# Nanobody designs against the ATP-dependent Clp protease proteolytic subunit from Cratoxylum

Target: MPIGVPKVPFEDSEDDFLYEEERDNCLYSERILFLNRKINNELTTNIISLLLYLSGEDDDEDVTMFINSPGGFLQPGLSIYDTMQSLPLEIRTVGLGMVASTASLILAGGETEKRYAFPHARIMIHQPAGGSSIELPSELALDADELLALRERVLMEYAYQTGKDPEIISRDMERDHFMSAQEAKDYGIIDRILTKNREDGNYR

Starting nanobody, numbered sequentially: QVQLVESGGGLVQAGGSLRLSCAASGFGYGINNMAWYRQAPGKEREWVAAIRRFTGSTKYADSVKGRFTISRDNAKNTVYLQMNSLKPEDTAVYYCYVFDSGNYWGQGTQVTVSA

Predicted complex (target, then binder):
Amino acid sequence: MPIGVPKVPFEDSEDDFLYEEERDNCLYSERILFLNRKINNELTTNIISLLLYLSGEDDDEDVTMFINSPGGFLQPGLSIYDTMQSLPLEIRTVGLGMVASTASLILAGGETEKRYAFPHARIMIHQPAGGSSIELPSELALDADELLALRERVLMEYAYQTGKDPEIISRDMERDHFMSAQEAKDYGIIDRILTKNREDGNYR
Amino acid sequence: QVQLVESGGGLVQAGGSLRLSCAASGFGYGINNMAWYRQAPGKEREWVAAIRRFTGSTKYADSVKGRFTISRDNAKNTVYLQMNSLKPEDTAVYYCYVFDSGNYWGQGTQVTVSA
Repeated sequence: MPIGVPKVPFEDSEDDFLYEEERDNCLYSERILFLNRKINNELTTNIISLLLYLSGEDDDEDVTMFINSPGGFLQPGLSIYDTMQSLPLEIRTVGLGMVASTASLILAGGETEKRYAFPHARIMIHQPAGGSSIELPSELALDADELLALRERVLMEYAYQTGKDPEIISRDMERDHFMSAQEAKDYGIIDRILTKNREDGNYR
Repeated sequence: QVQLVESGGGLVQAGGSLRLSCAASGFGYGINNMAWYRQAPGKEREWVAAIRRFTGSTKYADSVKGRFTISRDNAKNTVYLQMNSLKPEDTAVYYCYVFDSGNYWGQGTQVTVSA
């Protein structure tokens, strides 16, 4: 089958092996990853394992990561980000739905010129420790010095990936800073908004 | 004793070239990113280029792509900015920037491009 095209459930089941393989190994065979829930240690381990595996299989072929996540625990999310930055593999990132907090840093961490969002994606940045609650306490489990250090690491990475003045980013991170796809592009988090060409024939 | 020392600025005619250097000292080997920013009189400071220490990956502002090249000598903790095909609008104070346990800026070096 063509690259990156998963089998759809309504197709004839005569290709049952291909359909089940796609469903069972969809992420591997198509080199597509989904970051589609709250980031925790389990998701992080799975994503990192997949990145390492796909890089070992072929580091000249792109991996595509679709991101629809409210974020989650910062340290696990930074581990995904650091893995992305350390591999020779080029990673396309595609934001859709809500891409918030740590997930937006991962979105910005895609390969230069290969960071995308769908037109109605919402992107949000904020500093660690903002809006903490008993139900999501990982940042509060750290002392103030450790939280400040994490904040500065996040700040540095946004500055590198976006090219914005770090003082501007620092000010924006003080509160939840929501952006449309166009605002995120202007901010430097993404490179292109994915739209359907009205003349047809677009093309991967 | 953290220090960033820029050098290589000066006066040059349009179409000319300059090479800026920024030597970092007093940092451990934890420096991950080094970058150049610039600020023209009456304008906000703007990013020019950045380079990662370990991968050598580079990024450039659209206004300088194809004309400027950032590079790094890891053994010397020094970053360079080769500026070619200079234009009067490149006139600014150029600052070296390092993020390592804080925001560190050099003192700046003046680049002036005459018509």

All structures and binding changes described here were computational predictions, not experimental observations.

## Asn32→Tyr/Tyr97→Gly

In the binder, CDR1 Asn32 grazed target Met156, and CDR3 Tyr97 packed against target Pro166. Taken together, the edits appeared to disfavor binding strongly, and no reliable complex was predicted. Removing the ring that covered the proline may have contributed.

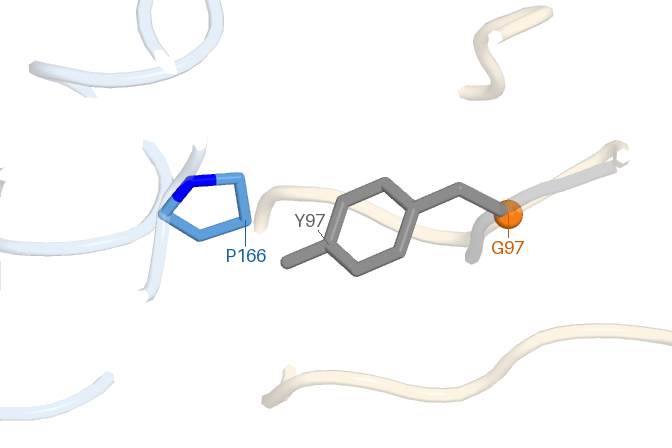
Tyr97→Gly, laid onto the earlier pose near target Pro166, with the old side chain gray, the new one orange and target residues blue. Only one of the repeated predictions is pictured each time, with dashes for its possible hydrogen bonds; the discussion ignores those that don't recur across predictions.

## Arg52→Ala/Ser57→Gly/Phe99→Arg

CDR2 Arg52 hydrogen-bonded to target Tyr81 and Gln85, formed a salt bridge with Glu157 and lay against Tyr160, which also bonded to the backbone of binder Ser57. CDR3 Phe99 rested on target Glu152, Leu155 and Met156. For this variant, predicted binding was far worse, with no dependable pose. Dismantling a polar network and placing charge on a partly hydrophobic surface could both have been costly.

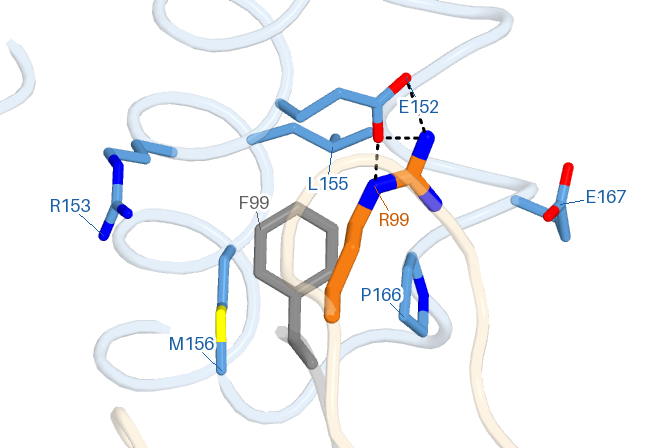
Phe99→Arg with target Glu152, Leu155 and Met156.

## Gly28→Thr/Phe99→Leu

CDR1 Gly28 had no steady target contact, while Phe99 covered the target helix around Met156. When both were replaced, the predicted verdict was improvement. Thr28 stayed off the interface and Leu99 packed against target Tyr160, suggesting that a smaller hydrophobic side chain fitted there. This became the best design so far.

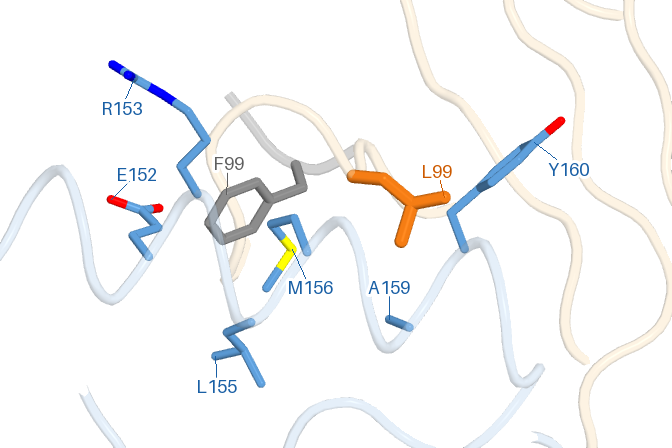
Phe99→Leu with target Glu152, Met156 and Tyr160.

## Thr58→Leu/Asn103→Ser

CDR2 Thr58 lay off the interface, and CDR3 Asn103 brushed target Glu152. Predicted affinity worsened. Leu58 found no partner, Ser103 only skimmed target Leu155, and binder Lys65 lost its salt bridge to target Glu113, a possible cause.

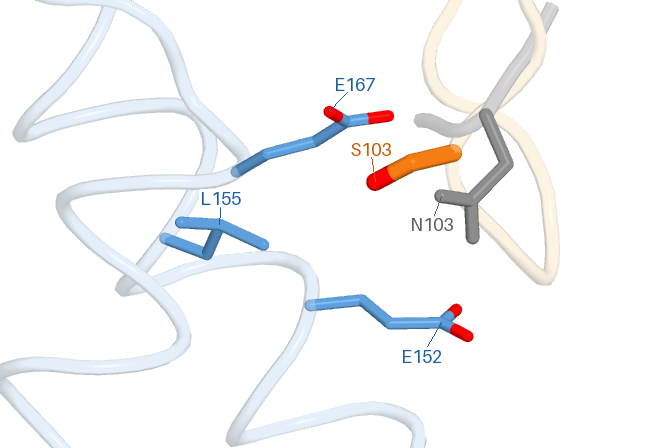
Asn103→Ser with target Glu152 and Leu155.

## Thr55→Ile/Tyr97→His/Asp100→Trp

CDR2 Thr55 made no lasting contact, Tyr97 packed on target Met156 and Pro166, and CDR3 Asp100 grazed Met156. With these edits, the modelled binder appeared to bind far less tightly and had no credible pose. The smaller, more polar histidine may have covered the hydrophobic pair poorly, although the other edits could also have been responsible.

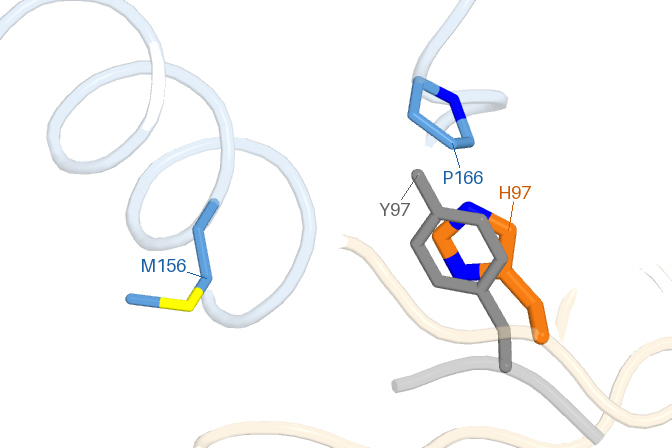
Tyr97→His with target Met156 and Pro166.

## Ser57→Asp/Thr58→Ser/Gly102→Asn

Ser57 lightly touched target Tyr160, Thr58 had no partner, and the backbone of CDR3 Gly102 hydrogen-bonded to target Glu152. Taken together, the edits appeared binding-neutral in the prediction and were not kept. Asp57 and Ser58 skimmed target Tyr160, while Asn102 lost contact, suggesting that the backbone bond was dispensable.

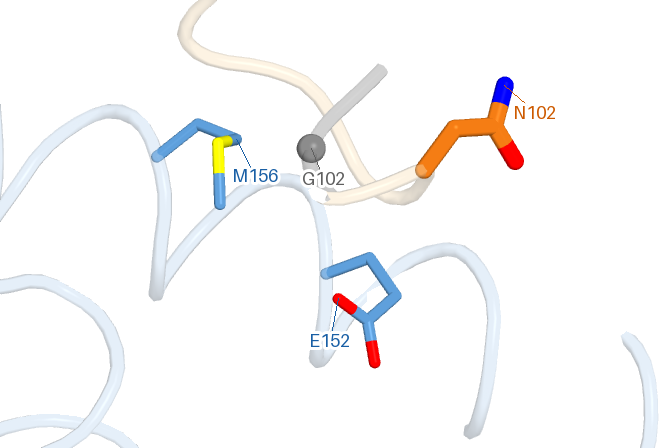
Gly102→Asn with target Glu152 and Met156.

## Asn33→Tyr/Thr58→Leu

CDR1 Asn33 brushed target Glu157 and Tyr160, and Thr58 lay clear of the target. For this variant, the modelled interface bound worse. Tyr33 packed on target Met156, Ala159 and Tyr160, and CDR3 gained contacts. However, binder Ala50 left target Tyr160, and binder Lys59 lost target Thr112 and Gln161. The added bulk may have displaced CDR2.

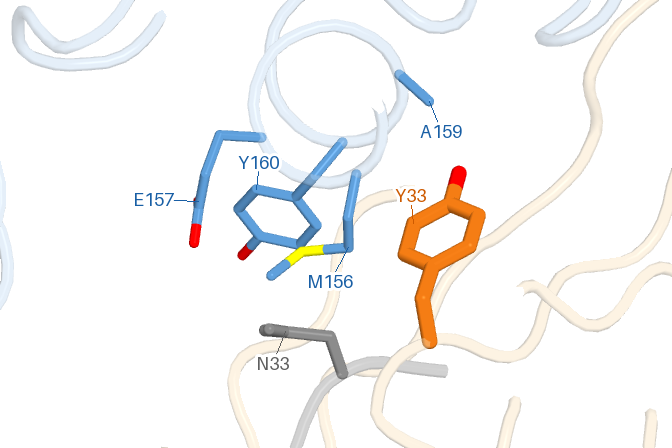
Asn33→Tyr with target Met156, Ala159 and Tyr160.

## Ala50→Val/Lys59→Gln/Asn103→Tyr

In CDR2, Ala50 packed on target Tyr160, while Lys59 bonded to target Thr112 and lay along Tyr160 and Gln161, near the like-charged Arg115. Asn103 grazed target Glu152. The predicted verdict was severe impairment, without a reliable pose. Losing the lysine's reach may have outweighed any relief of charge repulsion, but no edit was isolated.

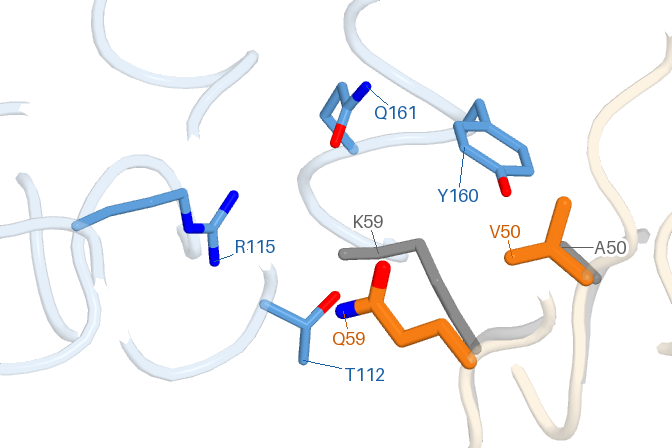
Lys59→Gln/Ala50→Val, laid onto the earlier pose with target Thr112, Arg115, Tyr160 and Gln161.

## Leu99→Gly/Asp100→Ser

Leu99 packed against target Tyr160, and Asp100 skimmed target Met156. Predicted affinity worsened. The pose shifted, and both new residues only brushed Met156, so lost hydrophobic packing was a plausible contributor.

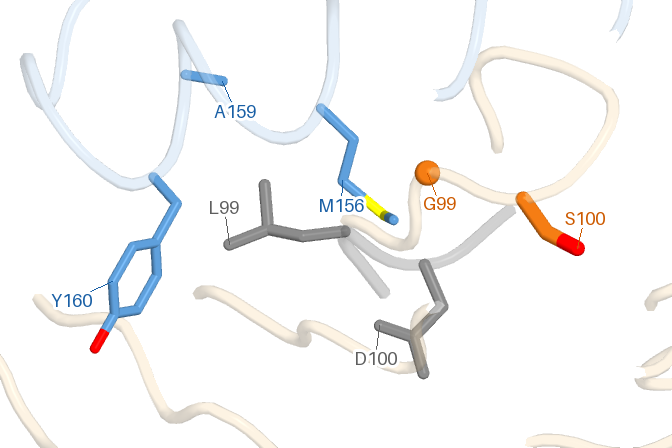
Leu99→Gly/Asp100→Ser with target Met156 and Tyr160.

## Ile51→Thr/Thr58→Phe/Leu99→Gly

CDR2 Ile51 grazed target Tyr160, Thr58 had no steady contact, and Leu99 rested on Tyr160. With these edits, the binder was predicted to bind less tightly. Neither Thr51 nor Phe58 added packing to replace the leucine's, a possible explanation. Binder Lys59 traded its bond to target Thr112 for one to Gln161.

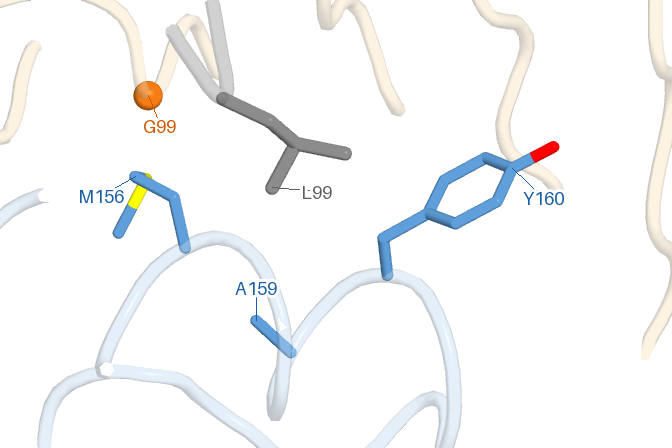
Leu99→Gly with target Met156, Ala159 and Tyr160.

## Leu99→Gly/Asn103→Ser

Leu99 lay against target Tyr160, and Asn103 lightly touched target Glu152. Taken as a pair, the edits were predicted to be roughly binding-neutral and were not kept. Ser103 hydrogen-bonded to Glu152, perhaps offsetting the missing leucine, and binder Lys59 again switched its bond to target Gln161.

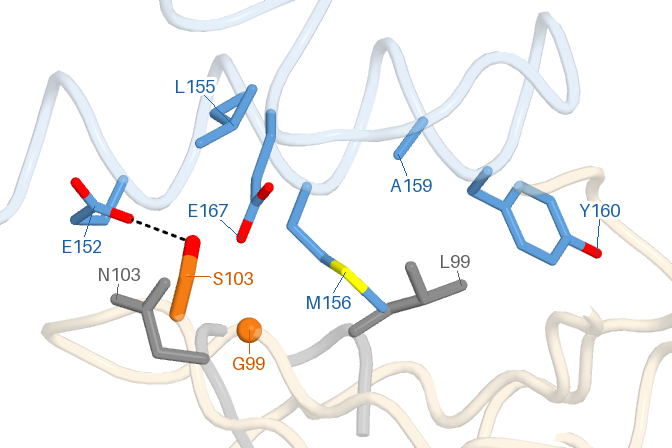
Leu99→Gly/Asn103→Ser with target Glu152, Met156 and Tyr160.

## Ile31→Asp/Asp100→Ser

CDR1 Ile31 sat away from the interface, and Asp100 brushed target Met156. For this variant, computed binding was worse. Asp31 remained out of contact, and Ser100 only skimmed target Glu152 and Met156. The contacts did not explain the decline.

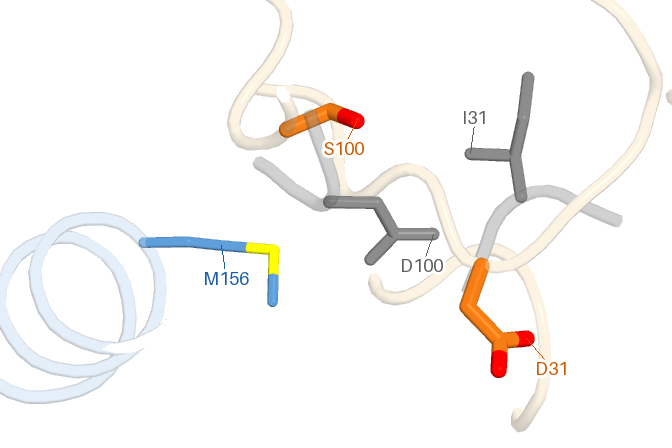
Asp100→Ser/Ile31→Asp with target Met156.

## Asn33→His/Ser57→Leu

Asn33 and Ser57 both grazed target Tyr160, and Asn33 also brushed target Glu157. When the edits were introduced, the predicted verdict was severe impairment, and no trustworthy pose emerged. Two larger side chains may have crowded the tyrosine.

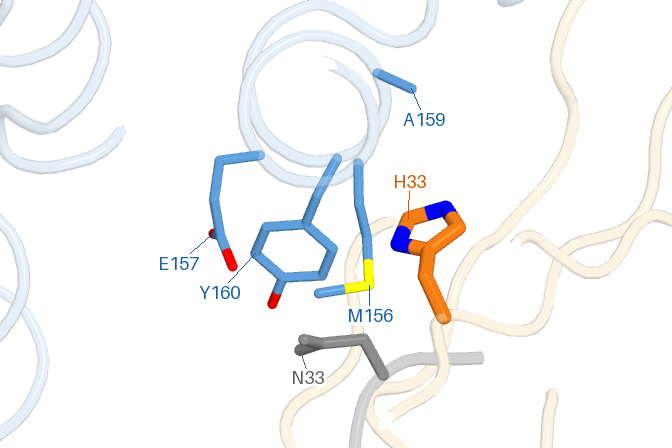
Asn33→His with target Glu157 and Tyr160.

## Lys59→Arg/Tyr97→His/Leu99→Gly

Lys59 bonded to target Thr112 and packed on Tyr160 and Gln161, Tyr97 covered target Met156 and Pro166, and Leu99 met target Tyr160. Predicted affinity worsened. Arg59 bonded to the backbone of target Tyr160 and Gln161, but His97 lost contact and Gly99 retained little. The pose shifted, and binder Arg52 lost its salt bridge to target Glu157. New CDR2 hydrogen bonds apparently did not make up for these losses.

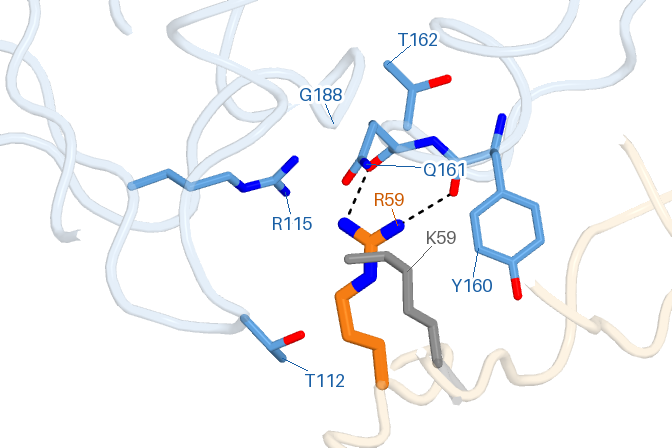
Lys59→Arg with target Thr112, Arg115, Tyr160 and Gln161.

## Arg52→Ala/Leu99→Phe

Arg52 engaged target Tyr81, Gln85, Glu157 and Tyr160, and Leu99 also packed on Tyr160. With these edits, the modelled binder appeared to bind far less tightly and had no reliable pose. Since the starting design had docked with Phe99, losing the arginine's polar network was the likelier cause.

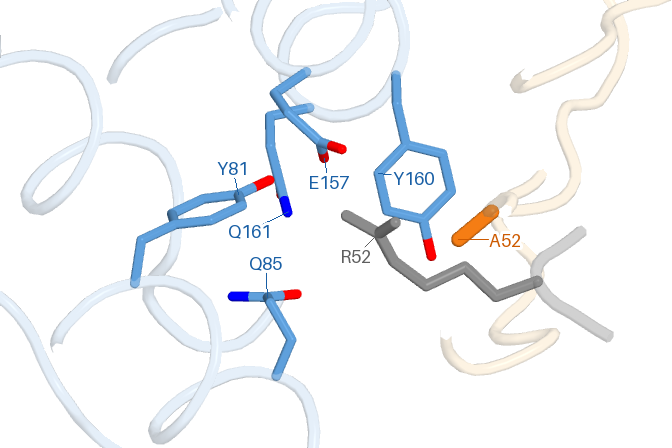
Arg52→Ala with target Tyr81, Gln85, Glu157 and Tyr160.

## Gly102→Gln/Asn103→Leu

Gly102 bonded through its backbone to target Glu152, which Asn103 just touched. Taken together, the edits were predicted to favor binding. Gln102 only grazed target Met156, but Leu103 packed on Met156 and Pro166, while binder Tyr97 left the methionine. Leucine probably suited this nonpolar patch better than asparagine. This became the best design so far.

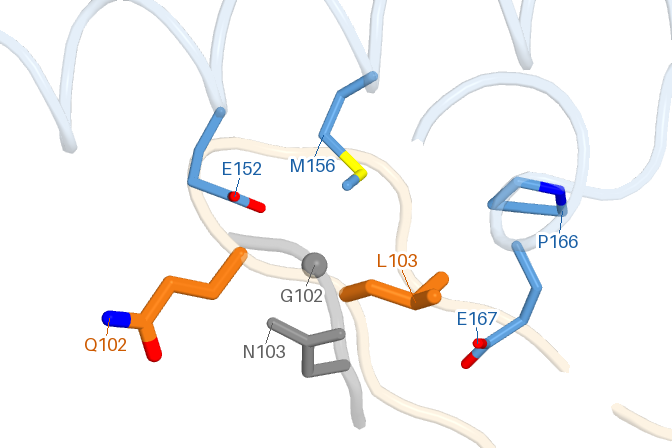
Asn103→Leu/Gly102→Gln with target Glu152, Met156 and Pro166.

## Thr58→Leu/Leu99→Gly

Thr58 still had no partner, whereas Leu99 now packed on target Met156, Ala159 and Tyr160. For this variant, predicted binding was far worse. Gly99 merely brushed Met156, and binder Lys59 and Lys65 lost their bonds to target Thr112 and Glu113. Gains elsewhere, including a salt bridge from binder Arg45 to target Glu167, apparently could not compensate.

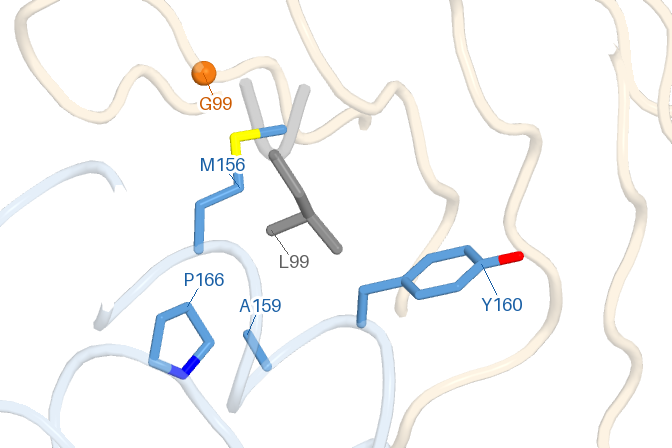
Leu99→Gly with target Met156, Ala159 and Tyr160.

## Ala50→Arg/Leu99→Pro/Asp100→Gln

Ala50 packed on target Tyr160, Leu99 covered target Met156, Ala159 and Tyr160, and Asp100 skimmed target Glu152 and Met156. The predicted verdict was improvement, and the edits were kept. In a shifted pose, Arg50 lay against Tyr160, and Pro99 packed on Met156, Glu157 and Tyr160. Binder Asn32 gained a bond to target Ser86, although binder Arg52 lost its salt bridge to target Glu157. Proline may have stiffened CDR3 while preserving packing, and Gln100 removed a negative charge near acidic target residues, but neither effect was isolated.

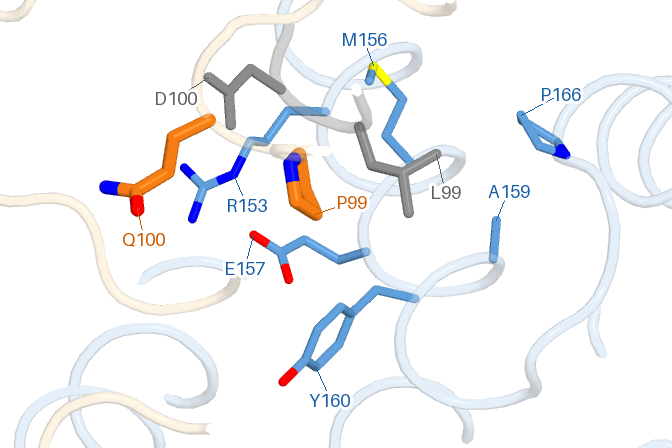
Leu99→Pro/Asp100→Gln with target Arg153, Met156, Glu157 and Tyr160.

## The final design

The best design overall carried Gly28→Thr/Ala50→Arg/Phe99→Pro/Asp100→Gln/Gly102→Gln/Asn103→Leu. It had a confidently modelled interface and was predicted to bind far better than the start.

Final sequence: QVQLVESGGGLVQAGGSLRLSCAASGFTYGINNMAWYRQAPGKEREWVARIRRFTGSTKYADSVKGRFTISRDNAKNTVYLQMNSLKPEDTAVYYCYVPQSQLYWGQGTQVTVSA

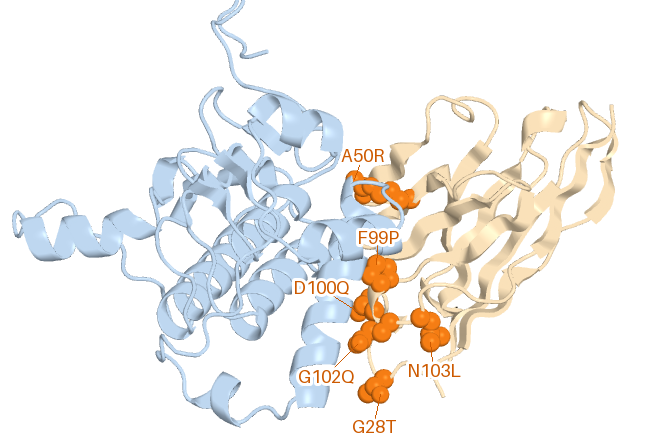
The final complex, with the target pale blue, the binder pale orange and side chains differing from the start as orange spheres.

## What the predictions favored

The predictions favored nonpolar cover over target Met156, Ala159, Tyr160 and Pro166. In the binder, this meant tyrosine at 97 and a compact hydrophobic residue, leucine or proline, at 99. Leucine at 103 accompanied a gain, although binder Tyr104 packed on target Met156 and Pro166 in the final pose.

Around this core, the predictions favored long, charged side chains and hydrogen bonds. Binder Arg52 finally engaged target Gln85 and Glu111, and binder Lys59 paired with target Asp191. In the framework, binder Tyr37 bonded to the target backbone, and Arg45 formed a salt bridge with target Asp165.

The predictions argued against removing binder Arg52 or Tyr97, placing rings at 33 or introducing bulky hydrophobic residues at 58. Glycine at 99 was at best neutral. Because every design combined edits, these preferences remained inferences.